A nanobody against a Knr4/Smi1-like protein

The target is a Knr4/Smi1-like domain-containing protein from an unclassified Variovorax: MNLEDPFRAVEEWSGCAISQPLRALLSSLGDTTVGDLAHFYAPVDLLERNETYETRTYCPGWLTIGDDGGGSAIVVAPDRWPTAVYLVGHGSMSRADFVEVAEDLREWISSDCSCRFPR

The starting binder is a nanobody, numbered sequentially rather than by an antibody scheme: EVQLQASGGGFVQPGGSLRLSCAASGYDLEYLSVGWFRQAPGKEREFVSAISDDPGGTTYYADSVKGRFTISRDNSKNTVYLQMNSLRAEDTATYYCAPILVKRYIGSVEGVKYWGQGTQVTVSS

Computed backbone of the complex, before any changes:
């Protein structure tokens, strides 16, 4: 086991694969804020953050990769690429309450994480 | 955190050539835009060149290096290169590579979160 690979720890915990493009993107971002709203977690923090928000329990198949600084998690389907971006309140974490804010995580980041709220 | 490793610097005469390499371990550079930057003694860091992560691999160059420097990507080696030809004394600097994640920072140093160790290029007769 490679104990220096934080993505492997998350994969083992969640049972979900994390795509190679997502790994590259999250590693390059690190612990950072893009635009006004989107705070992304460093890979070494992903397991602890997802344990804290109980992502596996409330929205299995999803991964929390950040937050908006205002009580919502940023979640994606980690085994897909491109992957759409959703917000959900930390008090819910339920798939039924997901709000799509971008169709493509990479393009969202490239465009300074500008928000678009579906109806 | 992510720091890209620049290497391949050295001592070279004016008119000479060097090729710099930018590598990462633990993740694939093909999914990232990569920029080259440099800092000469007593000067601020400046943008040199970039290659985008789009399928066409769009390239960008500072005016001072256009026609002399070529950026390229070899995904099989997980490496981005900067081929520097027709080197001049004013190209003497420490060279750095870093990912570029937001389009408006192409051509700028503002988006660089972490400066790794650079590689020294010295152009002198």
């Amino acid at each position: 086991m490679n104990l220096e690979d934080p993505f492997r720890a998350v994969e083992e915990w969640s049972g979900c694969a994390i795509s190679q493009p997502l790994r590259a993107l999250l590693s390059s971002l690190g612990d950072t804020t893009v635009g006004d709203l989107a705070h992304f977690y460093a890979p070494v923090d992903l397991l602890e953050r997802n344990e804290t928000y109980e992502t596996r329990t409330y929205c299995p198949g999803w991964l929390t990769i950040g937050d908006d600084g205002g009580g919502s998690a940023i979640v994606v389907a980690p085994d897909r690429w491109p992957t759409a971006v959703y917000l959900v309140g930390h008090g819910s974490m339920s798939r039924a309450d997901f709000v799509e804010v971008a169709e493509d995580l990479r393009e969202w980041i490239s465009s300074d994480c500008s928000c678009r709220f579906p109806r | 955190e992510v720091q890209l490793q620049a290497s391949g610097g050295g001592f070279v005469q004016p008119g000479g050539s060097l090729r710099l390499s930018c590598a990462a371990s633990g993740y694939d550079l093909e999914y990232l835009s990569v920029g080259w930057f440099r800092q000469a003694p007593g000067k601020e860091r400046e943008f040199v060149s970039a290659i985008s992560d789009d399928p066409g691999g769009t390239t960008y160059y500072a005016d001072s290096v256009k026609g002399r420097f070529t950026i390229s990507r070899d995904n099989s080696k997980n490496t981005v290169y900067l081929q520097m030809n027709s080197l001049r004394a004013e190209d003497t600097a420490t060279y750095y590579c870093a990912p570029i994640l937001v389009k408006r920072y192409i051509g700028s140093v503002e988006g660089v979160k972490y400066w790794g160790q650079g590689t020294q290029v010295t152009v002198s007769s």

The site is largely helical. Target residues Q20, P21, A24, S27, S28 and L29 form an uncharged patch, while R106, E107, S110, S111 and D112 offer charges and hydroxyl groups, with D31 and V34 nearby. The binder's CDR1 loop lies on the uncharged patch, CDR2 reaches R106, and CDR3 spans both regions. All structures and binding outcomes here are computed, not measured. Each step makes replacements in the incumbent, the best design so far, and is compared with it.

Against the starting design, the Y31→F + L101→N + K103→R variant loses on predicted affinity. Originally, CDR1's Y31 rests on target Q20 and P21. In CDR3, L101 lies against target S28 and L29, and K103 forms a salt bridge with target E107. The variant has no reliable pose. Putting a polar amide in leucine's place is the sharpest chemical change, but its effect is not isolated.

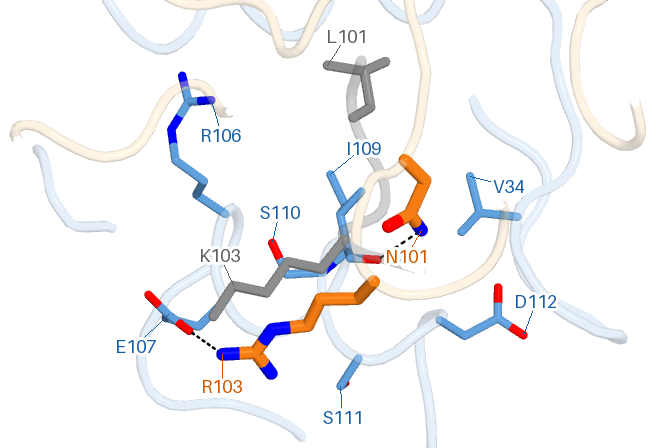
L101→N + K103→R near target R106, E107 and S110, with old side chains in gray, new ones in orange and target residues in blue. Dashes in these pictures mark polar contacts in a single prediction; the text goes by what most predictions agree on, which may be fewer bonds.

With Y31→W alone, the binder is expected to bind the target less well. The model cannot place it with confidence. Tryptophan's double ring may be too bulky for the spot that tyrosine occupies on target Q20 and P21.

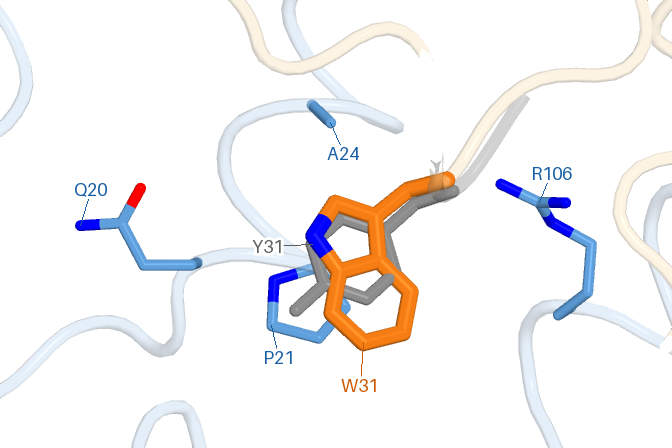
Y31→W beside target Q20, P21 and A24.

For D28→L + Y31→F + K103→R, predicted affinity is greatly improved, and this design becomes the incumbent. In CDR1, D28 only grazes the target, whereas L28 settles against target Q20, and F31 adds target A24 to the tyrosine's contacts. Less polar side chains plausibly suit this uncharged surface. R103 keeps the salt bridge to target E107 and the backbone hydrogen bond to S110, and adds a hydrogen bond to S111. Since F31 and R103 also appeared in the first step, either L101→N was harmful there or D28→L is decisive here, or both.

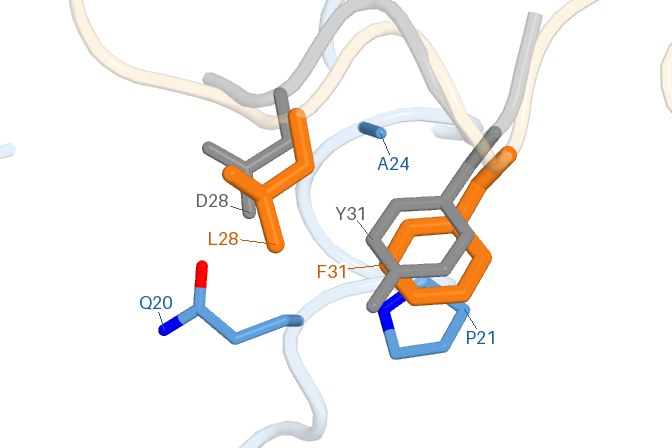
Y31→F + D28→L beside target Q20, P21 and A24.

After Y27→D + I100→E, the binder is predicted to show a large loss in affinity. CDR1's Y27 lies across target A24 and S27, but the short aspartate holds no lasting contact. In CDR3, E100 merely brushes target R106, as isoleucine did, and gains no salt bridge. Binder L28 picks up target A24 while binder L32 leaves target S28. Losing the ring and adding poorly partnered charges may both be costly.

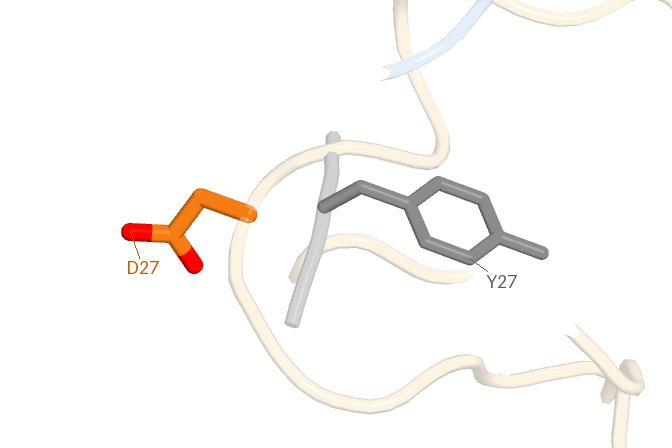
Y27→D, with the old binder laid onto the new pose and no target residue near enough to draw.

The L28→I + P99→F + R103→Q variant loses heavily to the incumbent on modeled affinity. No dependable pose emerges. Glutamine cannot reproduce arginine's salt bridge to target E107, and phenylalanine puts a large ring where CDR3's compact proline meets target S28. Either could matter, as could reshaping the leucine that touches target Q20.

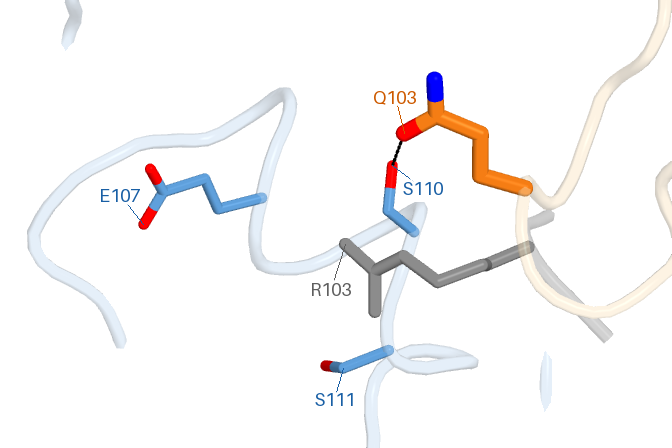
R103→Q beside target E107, S110 and S111.

With V102→Q in place, the binder is predicted to bind better, and the replacement is carried forward. This CDR3 valine simply leans on target D112. Glutamine donates a hydrogen bond to that aspartate and reaches target V34. Its greater length and polar tip probably account for the gain, since a carboxylate is better served by a donor than by methyl groups.

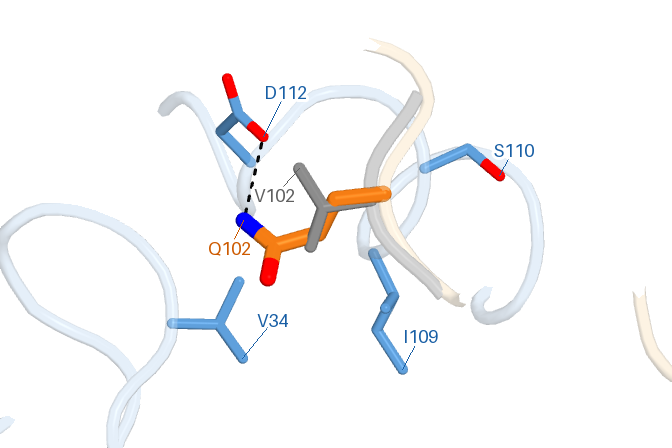
V102→Q beside target V34 and D112.

Computed affinity for Y27→M + L101→Y is severely compromised. The incumbent's Y27 covers target A24, and its L101 fits against target S28 and L29 while making a backbone hydrogen bond to R106. The variant's placement is uncertain, so crowding by the new tyrosine and loss of the old one are only possible explanations.

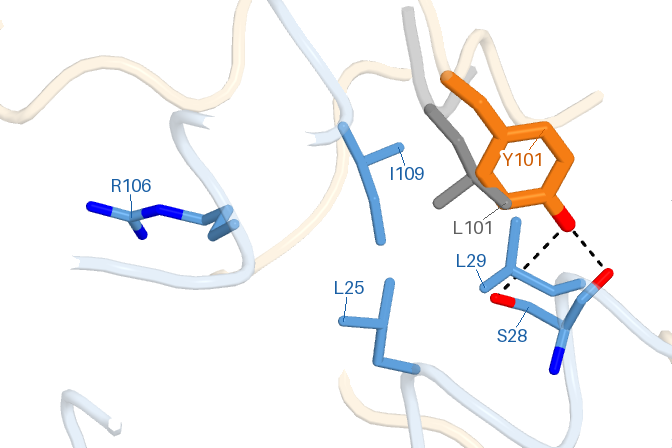
L101→Y among target L25, S28, L29 and I109.

After L101→W + R104→W + K113→I, affinity is expected to fall far below the incumbent's. These CDR3 replacements enlarge the leucine, remove R104's salt bridge to target D112, and remove the amine through which K113 hydrogen-bonds to the backbone of target D31. No convincing pose results. Added hydrophobic bulk seems a poor substitute for matched polar groups.

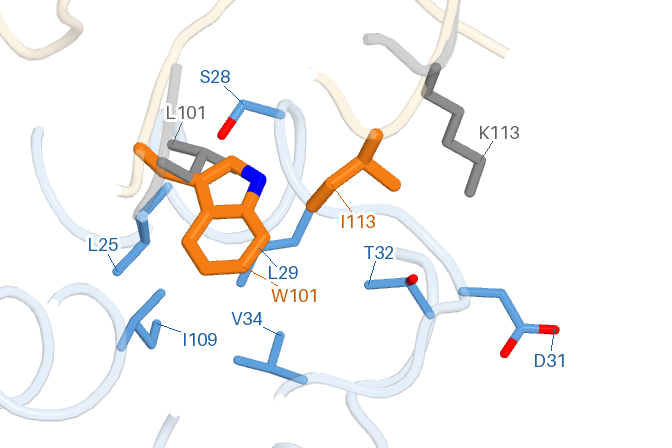
L101→W + K113→I near target S28, L29, D31 and V34.

Against the incumbent, Y27→N + F31→T + K113→E loses by a wide margin on predicted affinity. The binding geometry is again unresolved. CDR1 gives up the rings that cover target A24, Q20 and P21, and a carboxylate replaces the lysine donor facing the backbone of target D31. The blame cannot be apportioned.

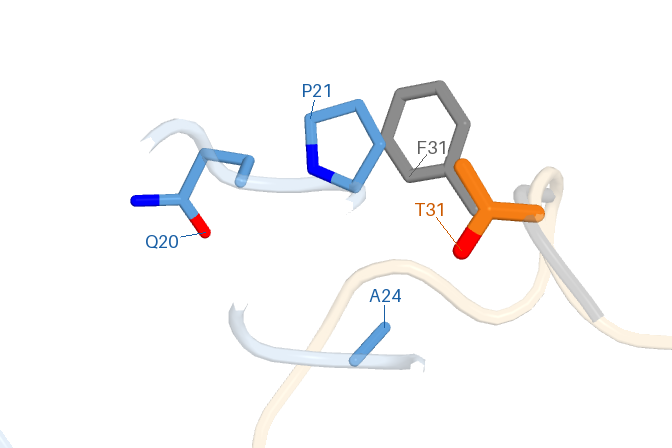
F31→T beside target Q20, P21 and A24, with the variant laid onto the earlier design's pose.

With G26→A + D53→Y, the modeled binder binds better and becomes the incumbent. CDR1 position 26 makes no stable target contact before or after. In CDR2, D53's salt bridge to target R106 gives way to a tyrosine that lies against that arginine and hydrogen-bonds to target E107. The backbone hydrogen bond to R106 passes from binder L101 to binder F31, and R103 gains a hydrogen bond to target S110. Tyrosine's ability to engage both charged residues is the likelier cause, though alanine could help by stiffening its loop.

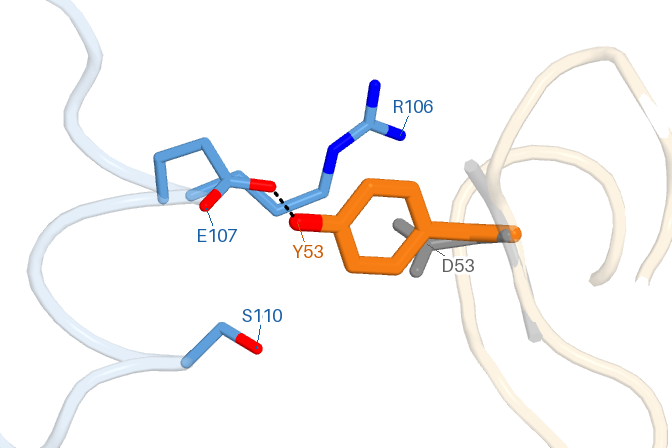
D53→Y beside target R106, E107 and S110.

For Y27→V + L28→I, predicted affinity is compromised. The incumbent's Y27 touches target A24 and S27 and hydrogen-bonds to target S28, while valine retains only A24. Isoleucine meets target Q20 as leucine does. The contacts therefore point to the missing ring and hydroxyl, although the two replacements are not separated.

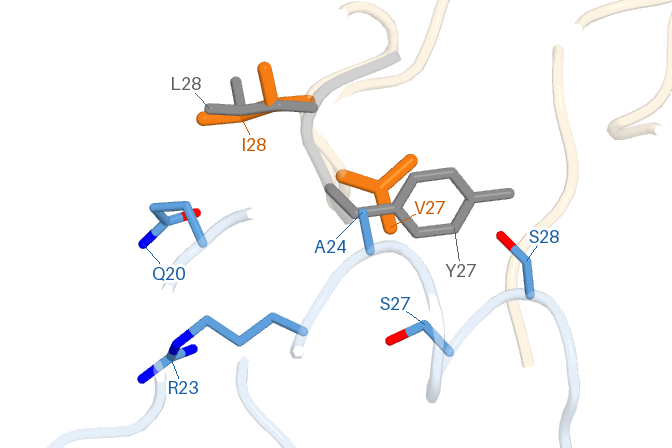
Y27→V + L28→I beside target Q20, A24, S27 and S28.

After Y27→V + F31→D, the binder is expected to suffer a large loss in affinity. Valine again touches only target A24. The new aspartate keeps target P21 and the backbone hydrogen bond to R106, but loses Q20. The drop exceeds that of the previous step, suggesting that a small charged group serves this patch poorly compared with phenylalanine.

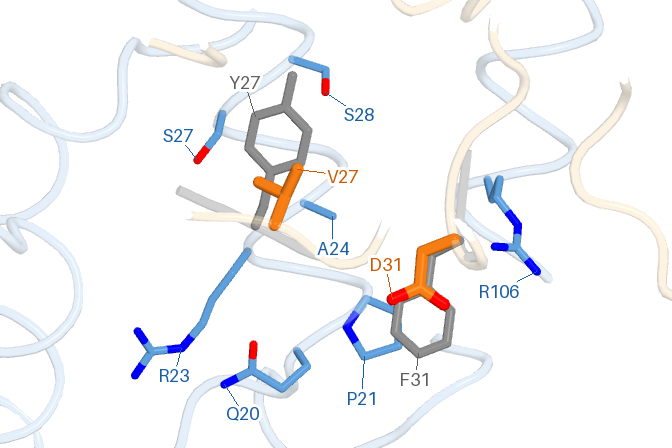
F31→D + Y27→V near target Q20, P21, A24 and R106.

The L101→V variant loses to the incumbent on computed affinity. Valine still meets target S28 and L29 and even adds I109, so the contacts alone do not explain the result. As designs with polar or larger residues here also lose, leucine's particular shape may fit best.

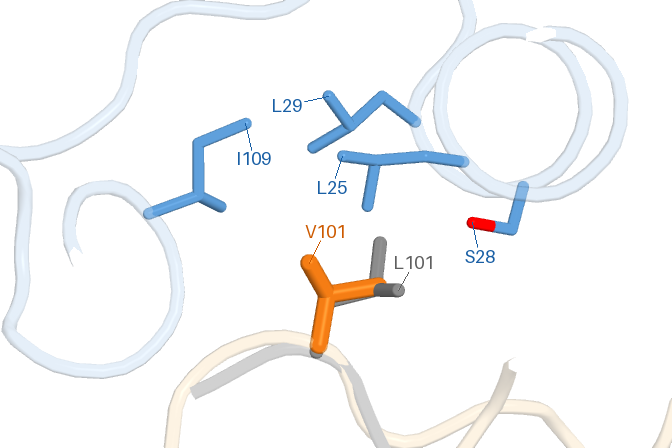
L101→V among target L25, S28, L29 and I109.

With Y53→K, the binder is predicted to bind far worse. It has no trustworthy pose. Lysine removes the ring lying on target R106 and the hydroxyl bonded to E107. Although it could in principle pair with E107, it may be repelled by R106, a problem that neither aspartate nor tyrosine has.

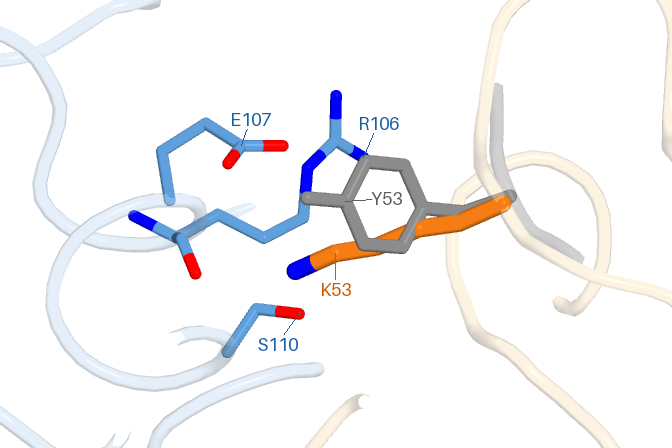
Y53→K beside target R106, E107 and S110, with the variant laid onto the earlier design's pose.

Modeled affinity for Y27→V + L28→R + R103→F is badly compromised. Valine keeps only target A24, and R28 scarcely reaches target Q20 and A24. F103 preserves the packing and backbone hydrogen bond with target S110 but loses arginine's other hydrogen bond there and the salt bridge to E107. Binder Y53 gains a hydrogen bond to S110, apparently too little to offset losses in both loops.

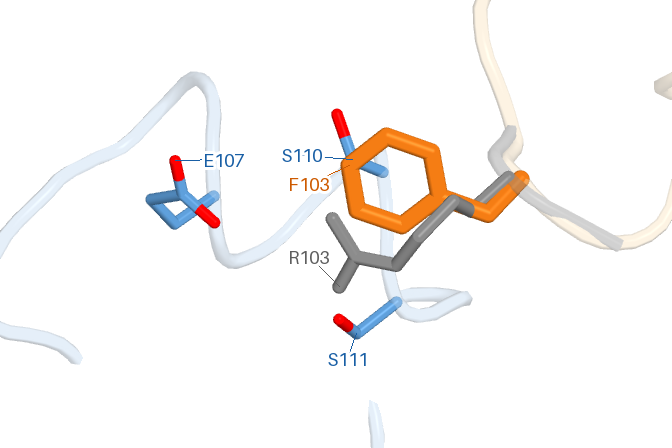
R103→F beside target E107, S110 and S111.

The best design overall carries G26→A + D28→L + Y31→F + D53→Y + V102→Q + K103→R. It has a confidently modeled interface and is predicted to bind far better than the start. Its sequence is: EVQLQASGGGFVQPGGSLRLSCAASAYLLEFLSVGWFRQAPGKEREFVSAISYDPGGTTYYADSVKGRFTISRDNSKNTVYLQMNSLRAEDTATYYCAPILQRRYIGSVEGVKYWGQGTQVTVSS

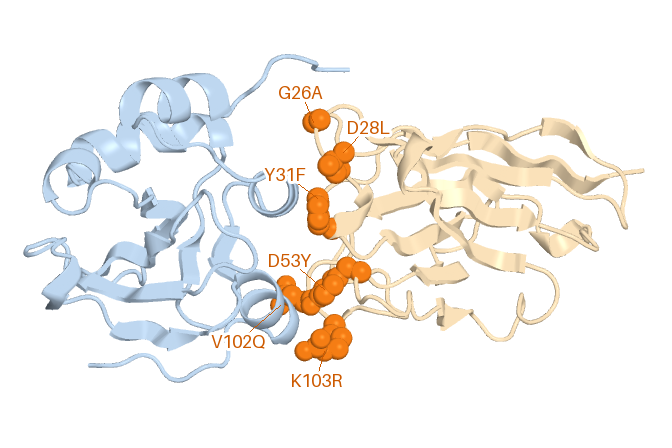
The final complex, with the target in pale blue, the binder in pale orange and side chains that differ from the start as orange spheres.

On the target's uncharged patch, the predictions favor closely fitting aromatic and aliphatic side chains: binder Y27 over target A24, S27 and S28, binder L28 and F31 at target Q20 and P21, and binder L101 against target S28 and L29. On the charged region they favor matched polar partners: binder Y53 at target R106 and E107, R103 at target E107 and S110, and Q102 and R104 at target D112, with K113 donating to the nearby target backbone.

The predictions disfavor tryptophan at binder position 31, valine at 101 and lysine at 53, each tested alone. With less certainty, because the replacements came in groups, they also argue against giving up Y27, placing charged or small polar residues on the uncharged patch, enlarging L101, and stripping the positive charges from CDR3.